Designing a minibinder for a carboxymuconolactone decarboxylase family protein

Our target is a carboxymuconolactone decarboxylase family protein from Kitasatospora.

Here is the target sequence: MSTPPTAEDRLARGLAEMARITGGHTPHLDAVDGIAPDLARYAAEFAFGDIYARGGLTTPERQLITLGVLAALGDAEPQLAAHVRAAFTVGLTVEQVVEAVMHIVPFAGFPRALNAMTVVERVVAEQREQQGTAPVPPGPGGERATTGS

And here is the starting binder: MMTPAEREARRERIIRRIIKVAIGPLNSEESARRRIRALEELLREAENPADRRAARAILDEARRKLRNGPSSFA

Structure prediction before any mutation:
């Protein structure tokens, strides 16, 4: 039987998991760190270190649940946007993210789902805009710029 | 030689700095380089193996984004 994790292990594991899952970008935590620095610590050690590290579900499966909960709650758009980005980081597709939000409709109704889908659309558009500024290799059907951007 | 209480206080200060870096901006090449420099400094100071593992994970992610170019920043 393994030794229970210490508080040190929880936080360190949580910081590592947070970086991996969020891609290192948590502006909603950063925004309040000046007046409430313990919120980031609790999010790291409890949400990421304890809950996300549990073995019963994979990280992508946990992200689908997170998306559903945040979408259904409403009034959590910064957190929803961050977790939509995290979903892509852990390998979920746009289609899977859309399905997670769609699934809330019979439980939380169309207004919550439409508001959440608007956040999803915004994040997807931002991601495509970011990708559109990077060099694109030549493809079979769409020839363009040479090497070097 | 530090007492146990002094070691714990020093560790807490290092942990606080690691957390502050981990939640800070990572939305540009400049912010990634800033994060990398901060974590390299923290890795020279941190003694606890778990803290060092966490700092290294954050550092590696920032380095990966920098190598992958602008599309890696969301």
């Amino acid at each position: 039987m393994s030794t229970p994790p210490t508080a040190e292990d929880r936080l360190a594991r949580g910081l590592a998991e947070m970086a991996r899952i969020t891609g290192g970008h948590t502006p909603h935590l950063d925004a309040v760190d000046g007046i409430a620095p313990d919120l980031a610590r609790y999010a790291a050690e409890f949400a990421f270190g304890d809950i996300y590290a549990r073995g019963g579900l994979t990280t992508p499966e946990r992200q689908l649940i997170t998306l559903g909960v945040l979408a259904a709650l409403g009034d959590a758009e910064p957190q929803l946007a961050a977790h939509v980005r995290a979903a892509f980081t852990v390998g979920l597709t746009v289609e899977q993210v859309v399905e997670a939000v769609m699934h809330i409709v019979p439980f939380a109704g169309f207004p919550r789902a439409l508001n959440a889908m608007t956040v999803v659309e915004r994040v997807v558009a931002e991601q495509r805009e970011q990708q559109g500024t990077a060099p694109v290799p030549p493809g079979p059907g769409g020839e363009r710029a040479t090497t070097g951007s | 030689m530090m007492t146990p209480a002094e070691r714990e206080a020093r560790r807490e200060r290092i942990i606080r700095r690691i957390i502050k870096v981990a939640i800070g901006p990572l939305n540009s090449e400049e912010s990634a380089r800033r994060r990398i420099r901060a974590l390299e400094e923290l890795l020279r100071e941190a003694e606890n193996p778990a803290d060092r593992r966490a700092a290294r994970a954050i550092l590696d992610e920032a380095r990966r984004k920098l190598r992958n170019g602008p599309s890696s920043f969301a």

The structures and binding effects that follow may be plausible, but all are computed rather than measured.

When Ala54Tyr/Ala74Val is introduced into the binder, the predicted complex is much weaker. Ala54, on the binder's third helix, sits against the target's Ala12 and Leu15, while Ala74 only grazes the target from the end of the tail. The variant finds no reliable binding position. A tyrosine ring may be too large for the space a methyl group occupies, though the valine could contribute too. The starting design remains our best so far, the incumbent.

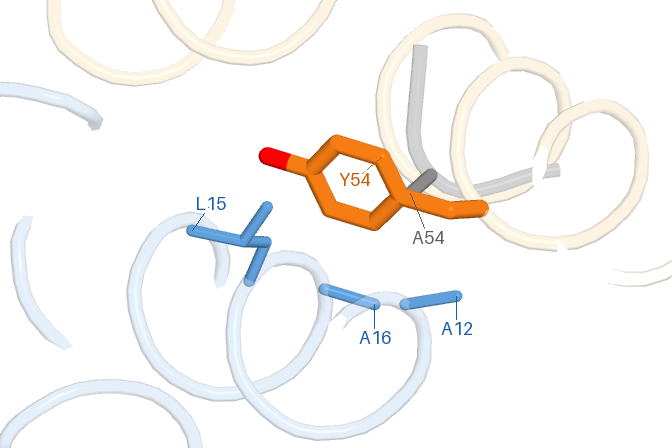
Ala54Tyr near target Ala12, Leu15 and Ala16, with the old side chain gray, the new one orange and target residues blue. Dashes in these pictures mark polar contacts in a single prediction; some don't hold up in repeat predictions, and the text doesn't count them.

Variant Ala22Val/Ile23His behaves in the prediction as a badly compromised binder. Ile23, on the binder's first helix, rests against the target's Leu29, Asp30, Asp33 and Ala40, and its neighbor Ala22 brushes the target around Leu15 and Met18. With both changed, no convincing complex emerges. A polar ring may be a poor partner for leucine and alanine, or the branched valine may crowd the surface. We keep neither change.

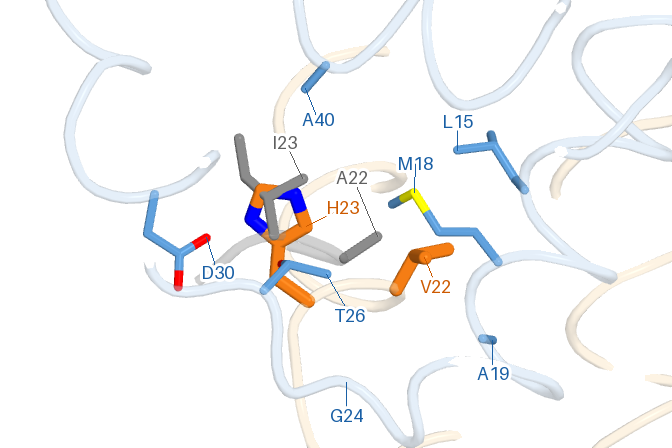
Ala22Val/Ile23His among target Leu15, Met18, Thr26, Asp30 and Ala40.

Under Ala54Gly/Ala74Asn, the interface is predicted to become stronger. Glycine retains only a light touch on the target's Ala12 and Leu15, while asparagine makes firmer contact with the target's Gln127. Elsewhere, the binder's Arg16 loses its salt bridge to the target's Asp38. Removing a methyl group might let the helices settle together more comfortably, or the longer polar side chain might help the tail. We cannot separate the two, and both go into the new incumbent.

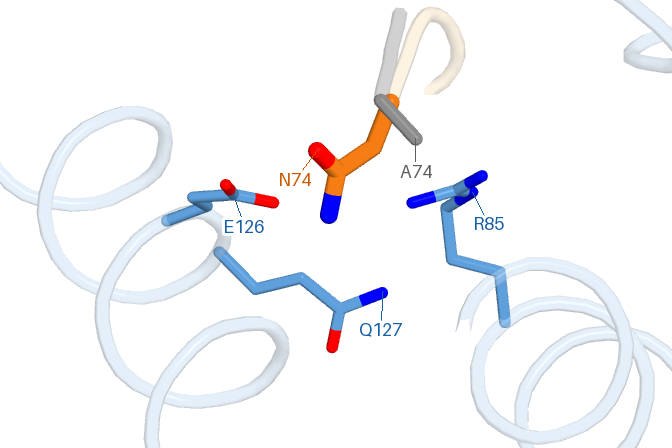
Ala74Asn beside target Arg85, Glu126 and Gln127.

Now take Ile23Phe/Asn74Ser: this binder is predicted to fall far short of the incumbent. Phenylalanine keeps the target's Leu29 and Ala40 and reaches Met18, but gives up Asp30 and Asp33. The tail's contact moves from target Gln127 to Gln130. Binder Arg16 regains its salt bridge and binder Asn27 meets the target's His25, yet these gains do not compensate. Perhaps a flat ring fits this patch less well than a branched chain.

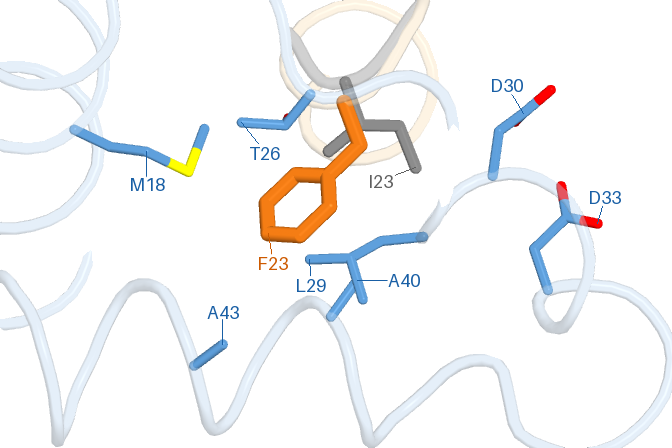
Ile23Phe among target Met18, Leu29, Asp30, Asp33 and Ala40.

The Asn48Thr/Ile58Phe mutant is expected to bind far less avidly than the incumbent. Binder position 48 only skims the target's Glu8 with either side chain. Ile58 lies against the target's Leu15, and phenylalanine extends that contact to Met18, Ala19 and Gly24, while the binder's Glu61 loses its hold on target Ala19. The ring may be propping the third helix away. Touching more of the target need not mean fitting it better.

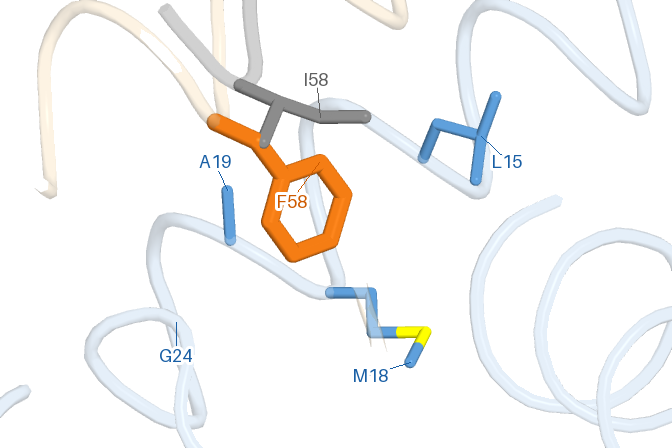
Ile58Phe beside target Leu15, Met18, Ala19 and Gly24.

For predicted binding, Ile23Thr/Asn74Leu is harmful. Leucine sits against the target's Gln127, as asparagine does. Thr23 makes a hydrogen bond through its backbone to the target's Thr26 and still meets Leu29, but no longer covers Asp30, Asp33 or Ala40. Threonine is branched like isoleucine but shorter and more polar, so lost packing is a reasonable explanation. The incumbent stays.

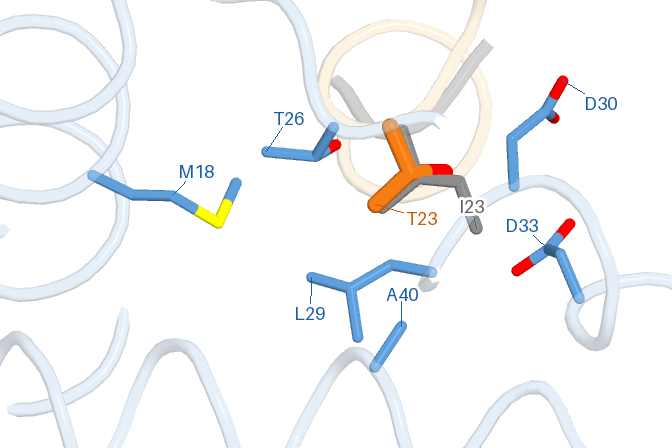
Ile23Thr among target Thr26, Leu29, Asp30, Asp33 and Ala40.

When Ile23Met/Arg35Tyr is introduced, the modelled complex is much weaker. Methionine keeps isoleucine's partners and adds backbone hydrogen bonding to the target's Thr26, and binder position 35 only brushes target Gly24 either way. Farther off, the binder gains some contacts, including Arg16's salt bridge, but its Arg11 loses a salt bridge to target Glu8 and its Ile19 leaves target Leu11. The binder may be sitting differently, though these mixed effects do not clearly explain so large a loss.

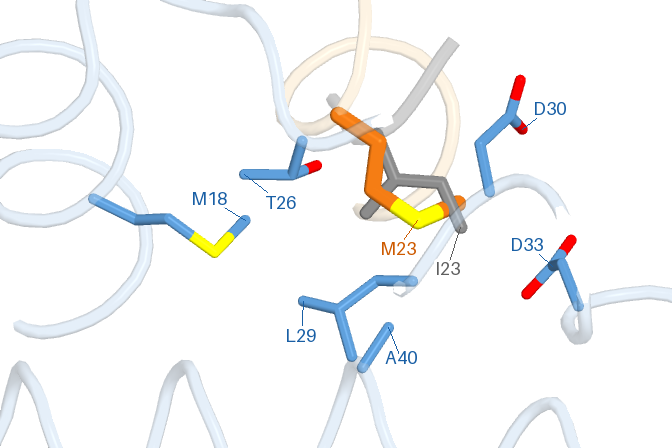
Ile23Met among target Thr26, Leu29, Asp30, Asp33 and Ala40.

Variant Arg53Lys/Ser71Arg is predicted to be a poorer binder than the incumbent. The binder's Arg53 forms a salt bridge with the target's Asp9. Lysine keeps the charge but loses the bridge, merely grazing target Ala12, which suggests that arginine's reach and broad charged tip matter here. In the binder's tail, Ser71 has no steady partner, and arginine gains only faint contact with target Gln130 and Gln131.

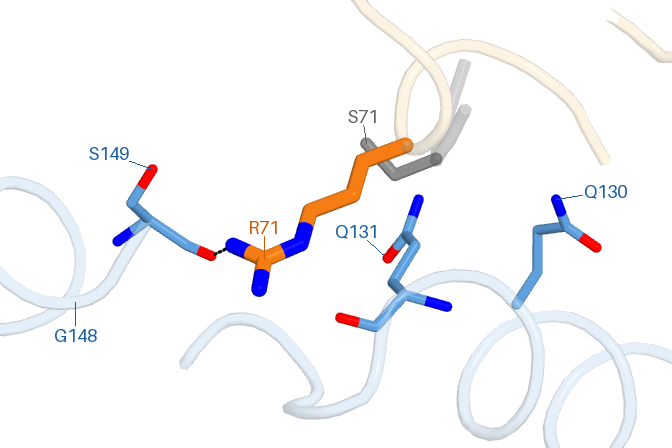
Ser71Arg near target Gln130, Gln131, Gly148 and Ser149.

Under Pro25His, the predicted interface becomes stronger. Proline, in the loop after the binder's first helix, hardly reaches the target's Asp30. Histidine lies against the target's own His25 and its Pro27. The neighbors join in: binder Leu26 and Asn27 both settle against target His25, and Leu26 adds a hydrogen bond to it from the backbone. This is a single change, so it earns the credit, probably by supplying a ring to pack with and freeing the backbone from proline's constraint. We carry it forward.

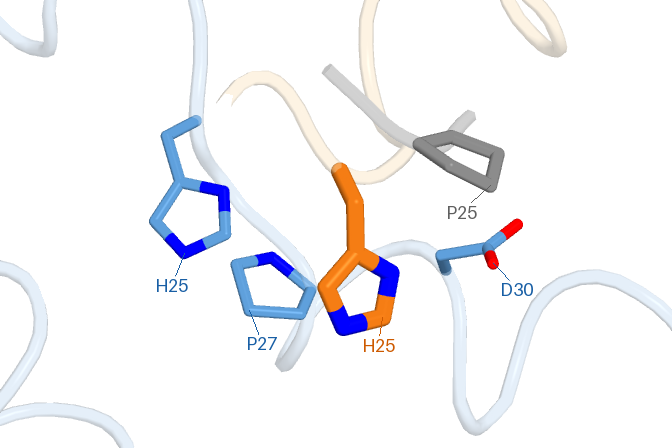
Pro25His beside target His25, Pro27 and Asp30.

With Ala50Tyr, the binder is predicted to perform about like the incumbent. Ala50, on the binder's third helix, contacts the target's Glu8, and tyrosine reaches Asp9 as well. There seems to be room for a ring here, but little to gain from laying it against acidic side chains that are well suited to water. We keep the alanine.

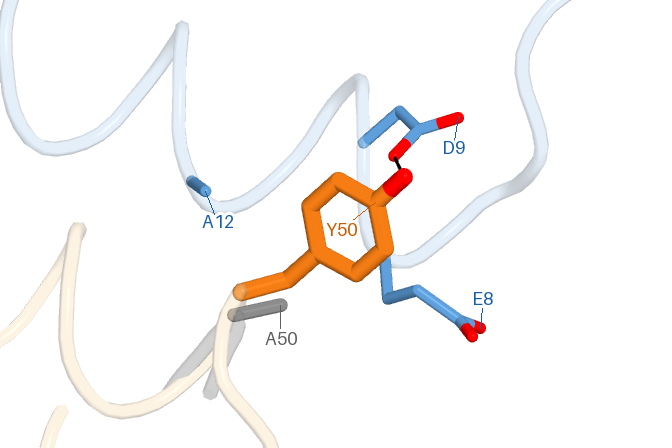
Ala50Tyr beside target Glu8, Asp9 and Ala12.

The Ile23Met/His25Leu mutant should, by prediction, bind far less avidly than the incumbent. It alters both the isoleucine covering the target's Leu29 and Ala40 and the histidine lying against the target's His25 and Pro27. No dependable arrangement results, so we have no new contacts to inspect. Flexible methionine and nonaromatic leucine may fail to reproduce those shapes, however hydrophobic they are.

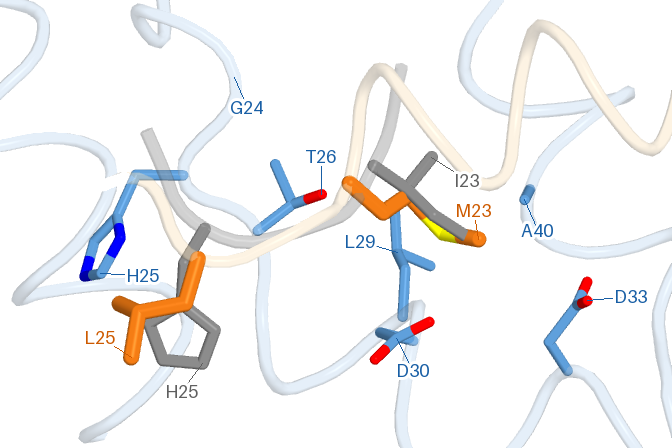
Ile23Met/His25Leu among target His25, Thr26, Leu29, Asp30 and Ala40.

For computed binding, Glu61His/Asn74Ala is beneficial. Histidine keeps glutamate's contacts with the target's Ala19 and Gly23 and adds a hydrogen bond to the backbone of Ala19. Its ring can donate a hydrogen to a carbonyl, which a charged glutamate cannot. Binder Ile19 also gains contact with target Ala40. Meanwhile, the return to alanine costs the tail its packing and backbone hydrogen bond with target Gln127. The new bond to Ala19 is an attractive explanation, but the changes are tested only together. Both enter the incumbent.

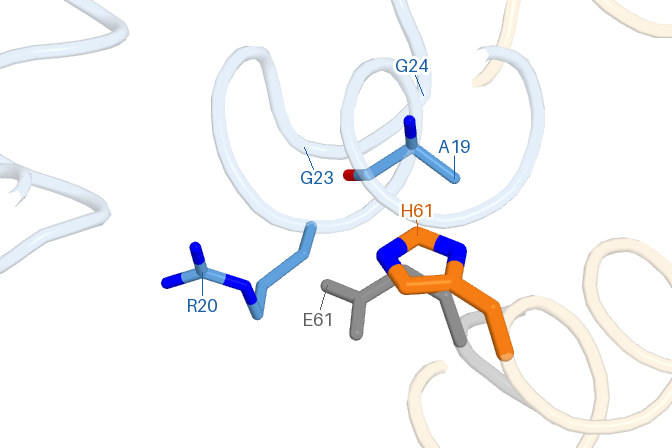
Glu61His beside target Ala19, Arg20, Gly23 and Gly24.

When Arg16Phe is introduced, the predicted complex is far weaker. The binder's Arg16 lies along the target's Pro37 and, in this incumbent, forms a salt bridge with Asp38. With phenylalanine, the binder cannot be placed with any certainty. An earlier incumbent manages without that bridge, so the damage may also come from putting a rigid, nonpolar ring where a flexible, charged chain fits.

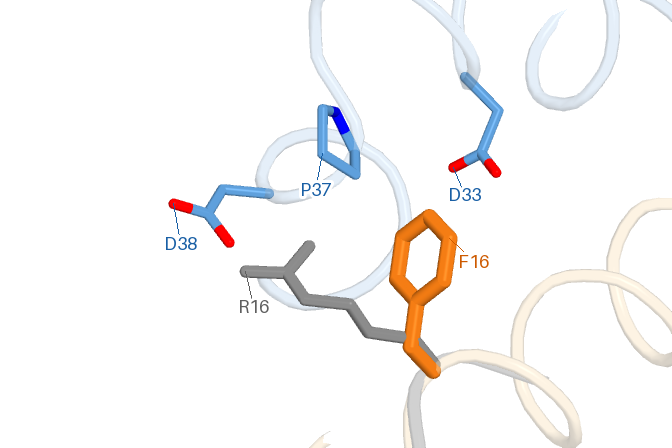
Arg16Phe, laid onto the earlier design's pose, near target Asp33, Pro37 and Asp38.

Variant Arg16Lys/Lys20Asp is modelled as a severely compromised binder. In the incumbent, Arg16 pairs with the target's Asp38 and Lys20 with the target's Asp30, whereas the variant has no well-defined docking position. Aspartate at binder position 20 would face a like charge, and the shorter lysine at 16 may reach its partner less easily. Either could hurt on this acidic stretch of the target.

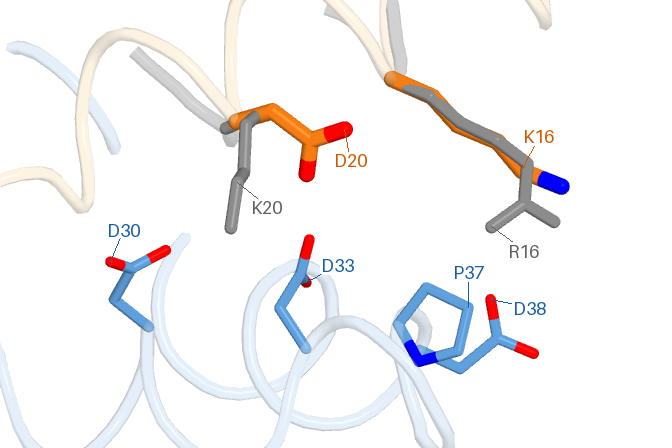
Arg16Lys/Lys20Asp, laid onto the earlier design's pose, near target Asp30, Asp33, Pro37 and Asp38.

Under Ile23Leu/His25Gln, the interface is expected to become much weaker. Leucine meets the same target residues as isoleucine, but glutamine only brushes the target's His25. Binder Leu26 loses both its packing and its hydrogen bond with that histidine, and binder Ile19 slips off target Ala40. This looks like a loosening of the binder's loop, although leucine's different branching could share the blame.

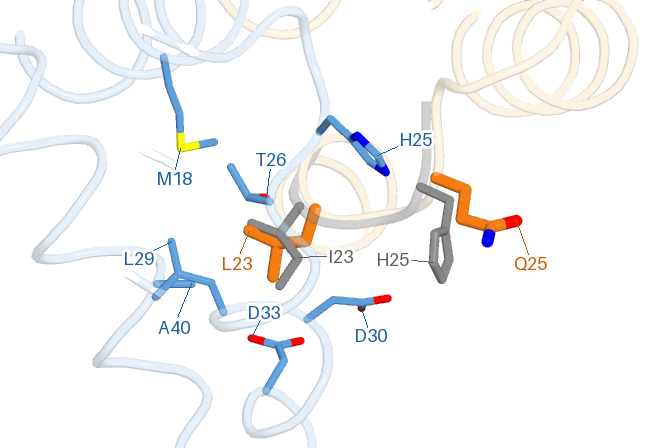
Ile23Leu/His25Gln among target His25, Thr26, Leu29, Asp30 and Ala40.

Consider Ile18Gly/Ala74Glu: this binder is predicted to underperform the incumbent by a wide margin. Ile18 only skims the target's Leu15, and Ala74 the target's Gln127 and Gln130, yet the variant yields no trustworthy complex. Direct contacts do not explain that. Glycine might destabilize the binder's first helix or leave a cavity in its core, and we cannot exclude an effect of the new charge on the tail.

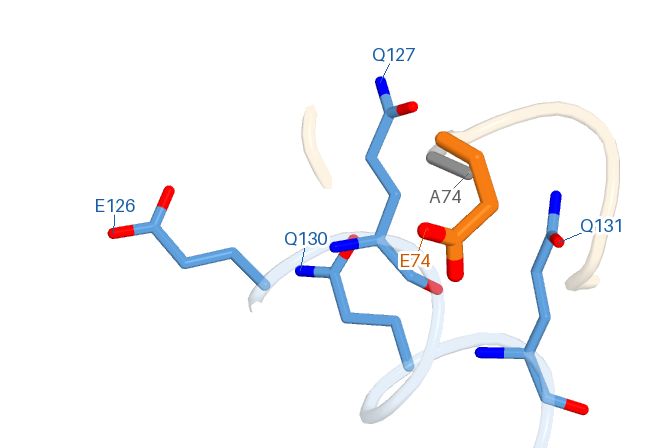
Ala74Glu, laid onto the earlier design's pose, near target Glu126, Gln127, Gln130 and Gln131.

The Asn27Ser/Phe73His mutant is expected to bind much less avidly than the incumbent. The binder's Asn27 rests against the target's His25, which the shorter serine scarcely reaches. Binder position 73 trades a faint contact with target Gln130 for one with Gln127. The visible loss is again around the target's histidine, though it is a modest one for so large an effect.

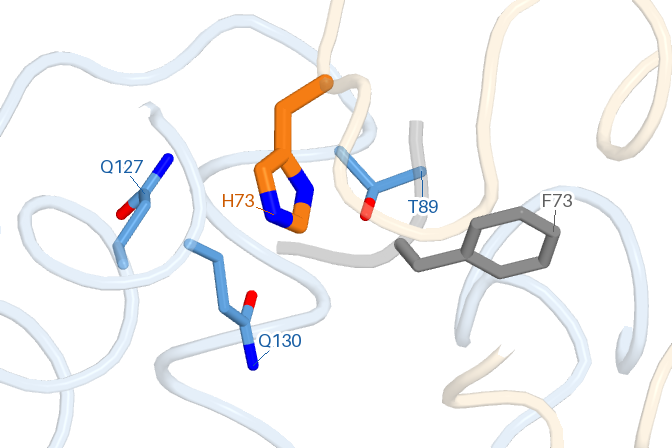
Phe73His, with the old binder laid onto the new pose, near target Thr89, Gln127 and Gln130.

For predicted binding, Gly24Leu/Asn27Gln is very harmful. The binder's Gly24 lightly touches the target's loop from Gly24 to Thr26, as well as Asp30, and binder Asn27 leans on target His25. The variant settles into no credible bound position. Glycine may permit a turn that leucine cannot make, and the longer glutamine may overshoot its partner.

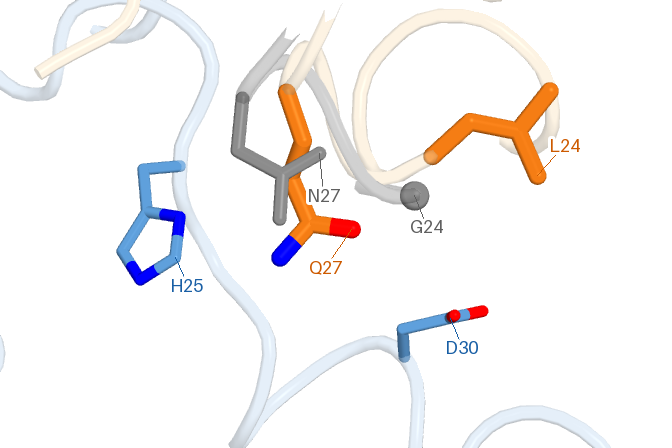
Gly24Leu/Asn27Gln near target His25 and Asp30.

When Ile23Thr/His25Pro is introduced, the computed complex is far weaker. Threonine keeps the target's Leu29 and Asp30 but loses Asp33, Ala40 and the hydrogen bond to Thr26. Proline hardly meets the target's His25, and binder Leu26 lets go of that residue too. A restored salt bridge from binder Arg11 to target Glu8 does not make up for it. This fits the earlier preference for histidine over proline, with thinner packing at position 23 perhaps adding to the cost.

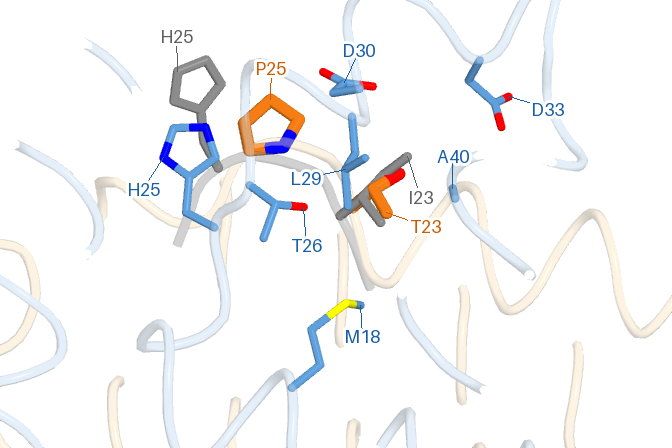
Ile23Thr/His25Pro among target His25, Thr26, Leu29, Asp30, Asp33 and Ala40.

The best design overall carries Pro25His/Ala54Gly/Glu61His, with position 74 back at its original alanine, and it is predicted to bind far better than the starting design.

Here is its sequence: MMTPAEREARRERIIRRIIKVAIGHLNSEESARRRIRALEELLREAENPADRRGARAILDHARRKLRNGPSSFA

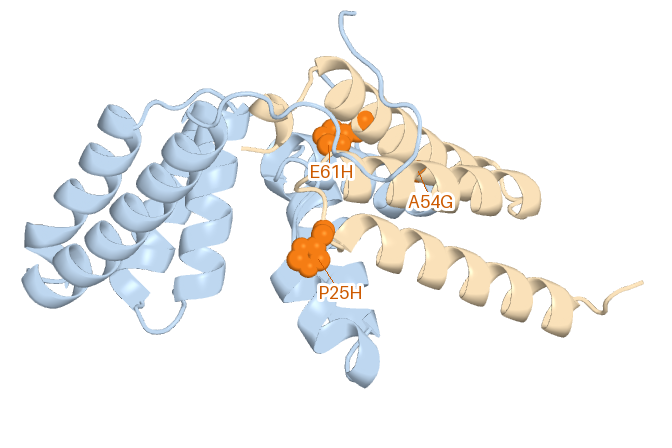
The whole final complex, with the target pale blue, the binder pale orange and the side chains that differ from the start as orange spheres.

So what does this target want? On the binder's first helix, the predictions favor branched hydrophobic side chains surrounded by complementary charges. Ile19 covers the target's Leu11, Ala40 and Arg41, and Ile23 covers the patch around target Leu29. Every variant replacing Ile23 fares worse, although each carries a second change. Binder Glu12, Arg16 and Lys20 pair with target Arg41, Asp38 and Asp30, respectively.

In the binder's adjoining loop, the predictions favor histidine at 25, with Gly24, Leu26 and Asn27 retained, so that the loop gathers around the target's His25. On the binder's third helix, they favor a very small residue at 54, arginine at 53 for target Asp9, and isoleucine at 58 for target Leu15. Hydrogen bond donors complete the interface, with binder Arg35, His61 and Lys65 reaching the target's backbone at Gly24, Ala19 and Gly23. The binder's tail shows no clear preference.

What the predictions discourage is phenylalanine at binder position 16 and, on the evidence of paired changes, aromatic rings at 23, 54 or 58, an acid at 20, glycine at 18, and changes that loosen the loop's hold on the target's histidine.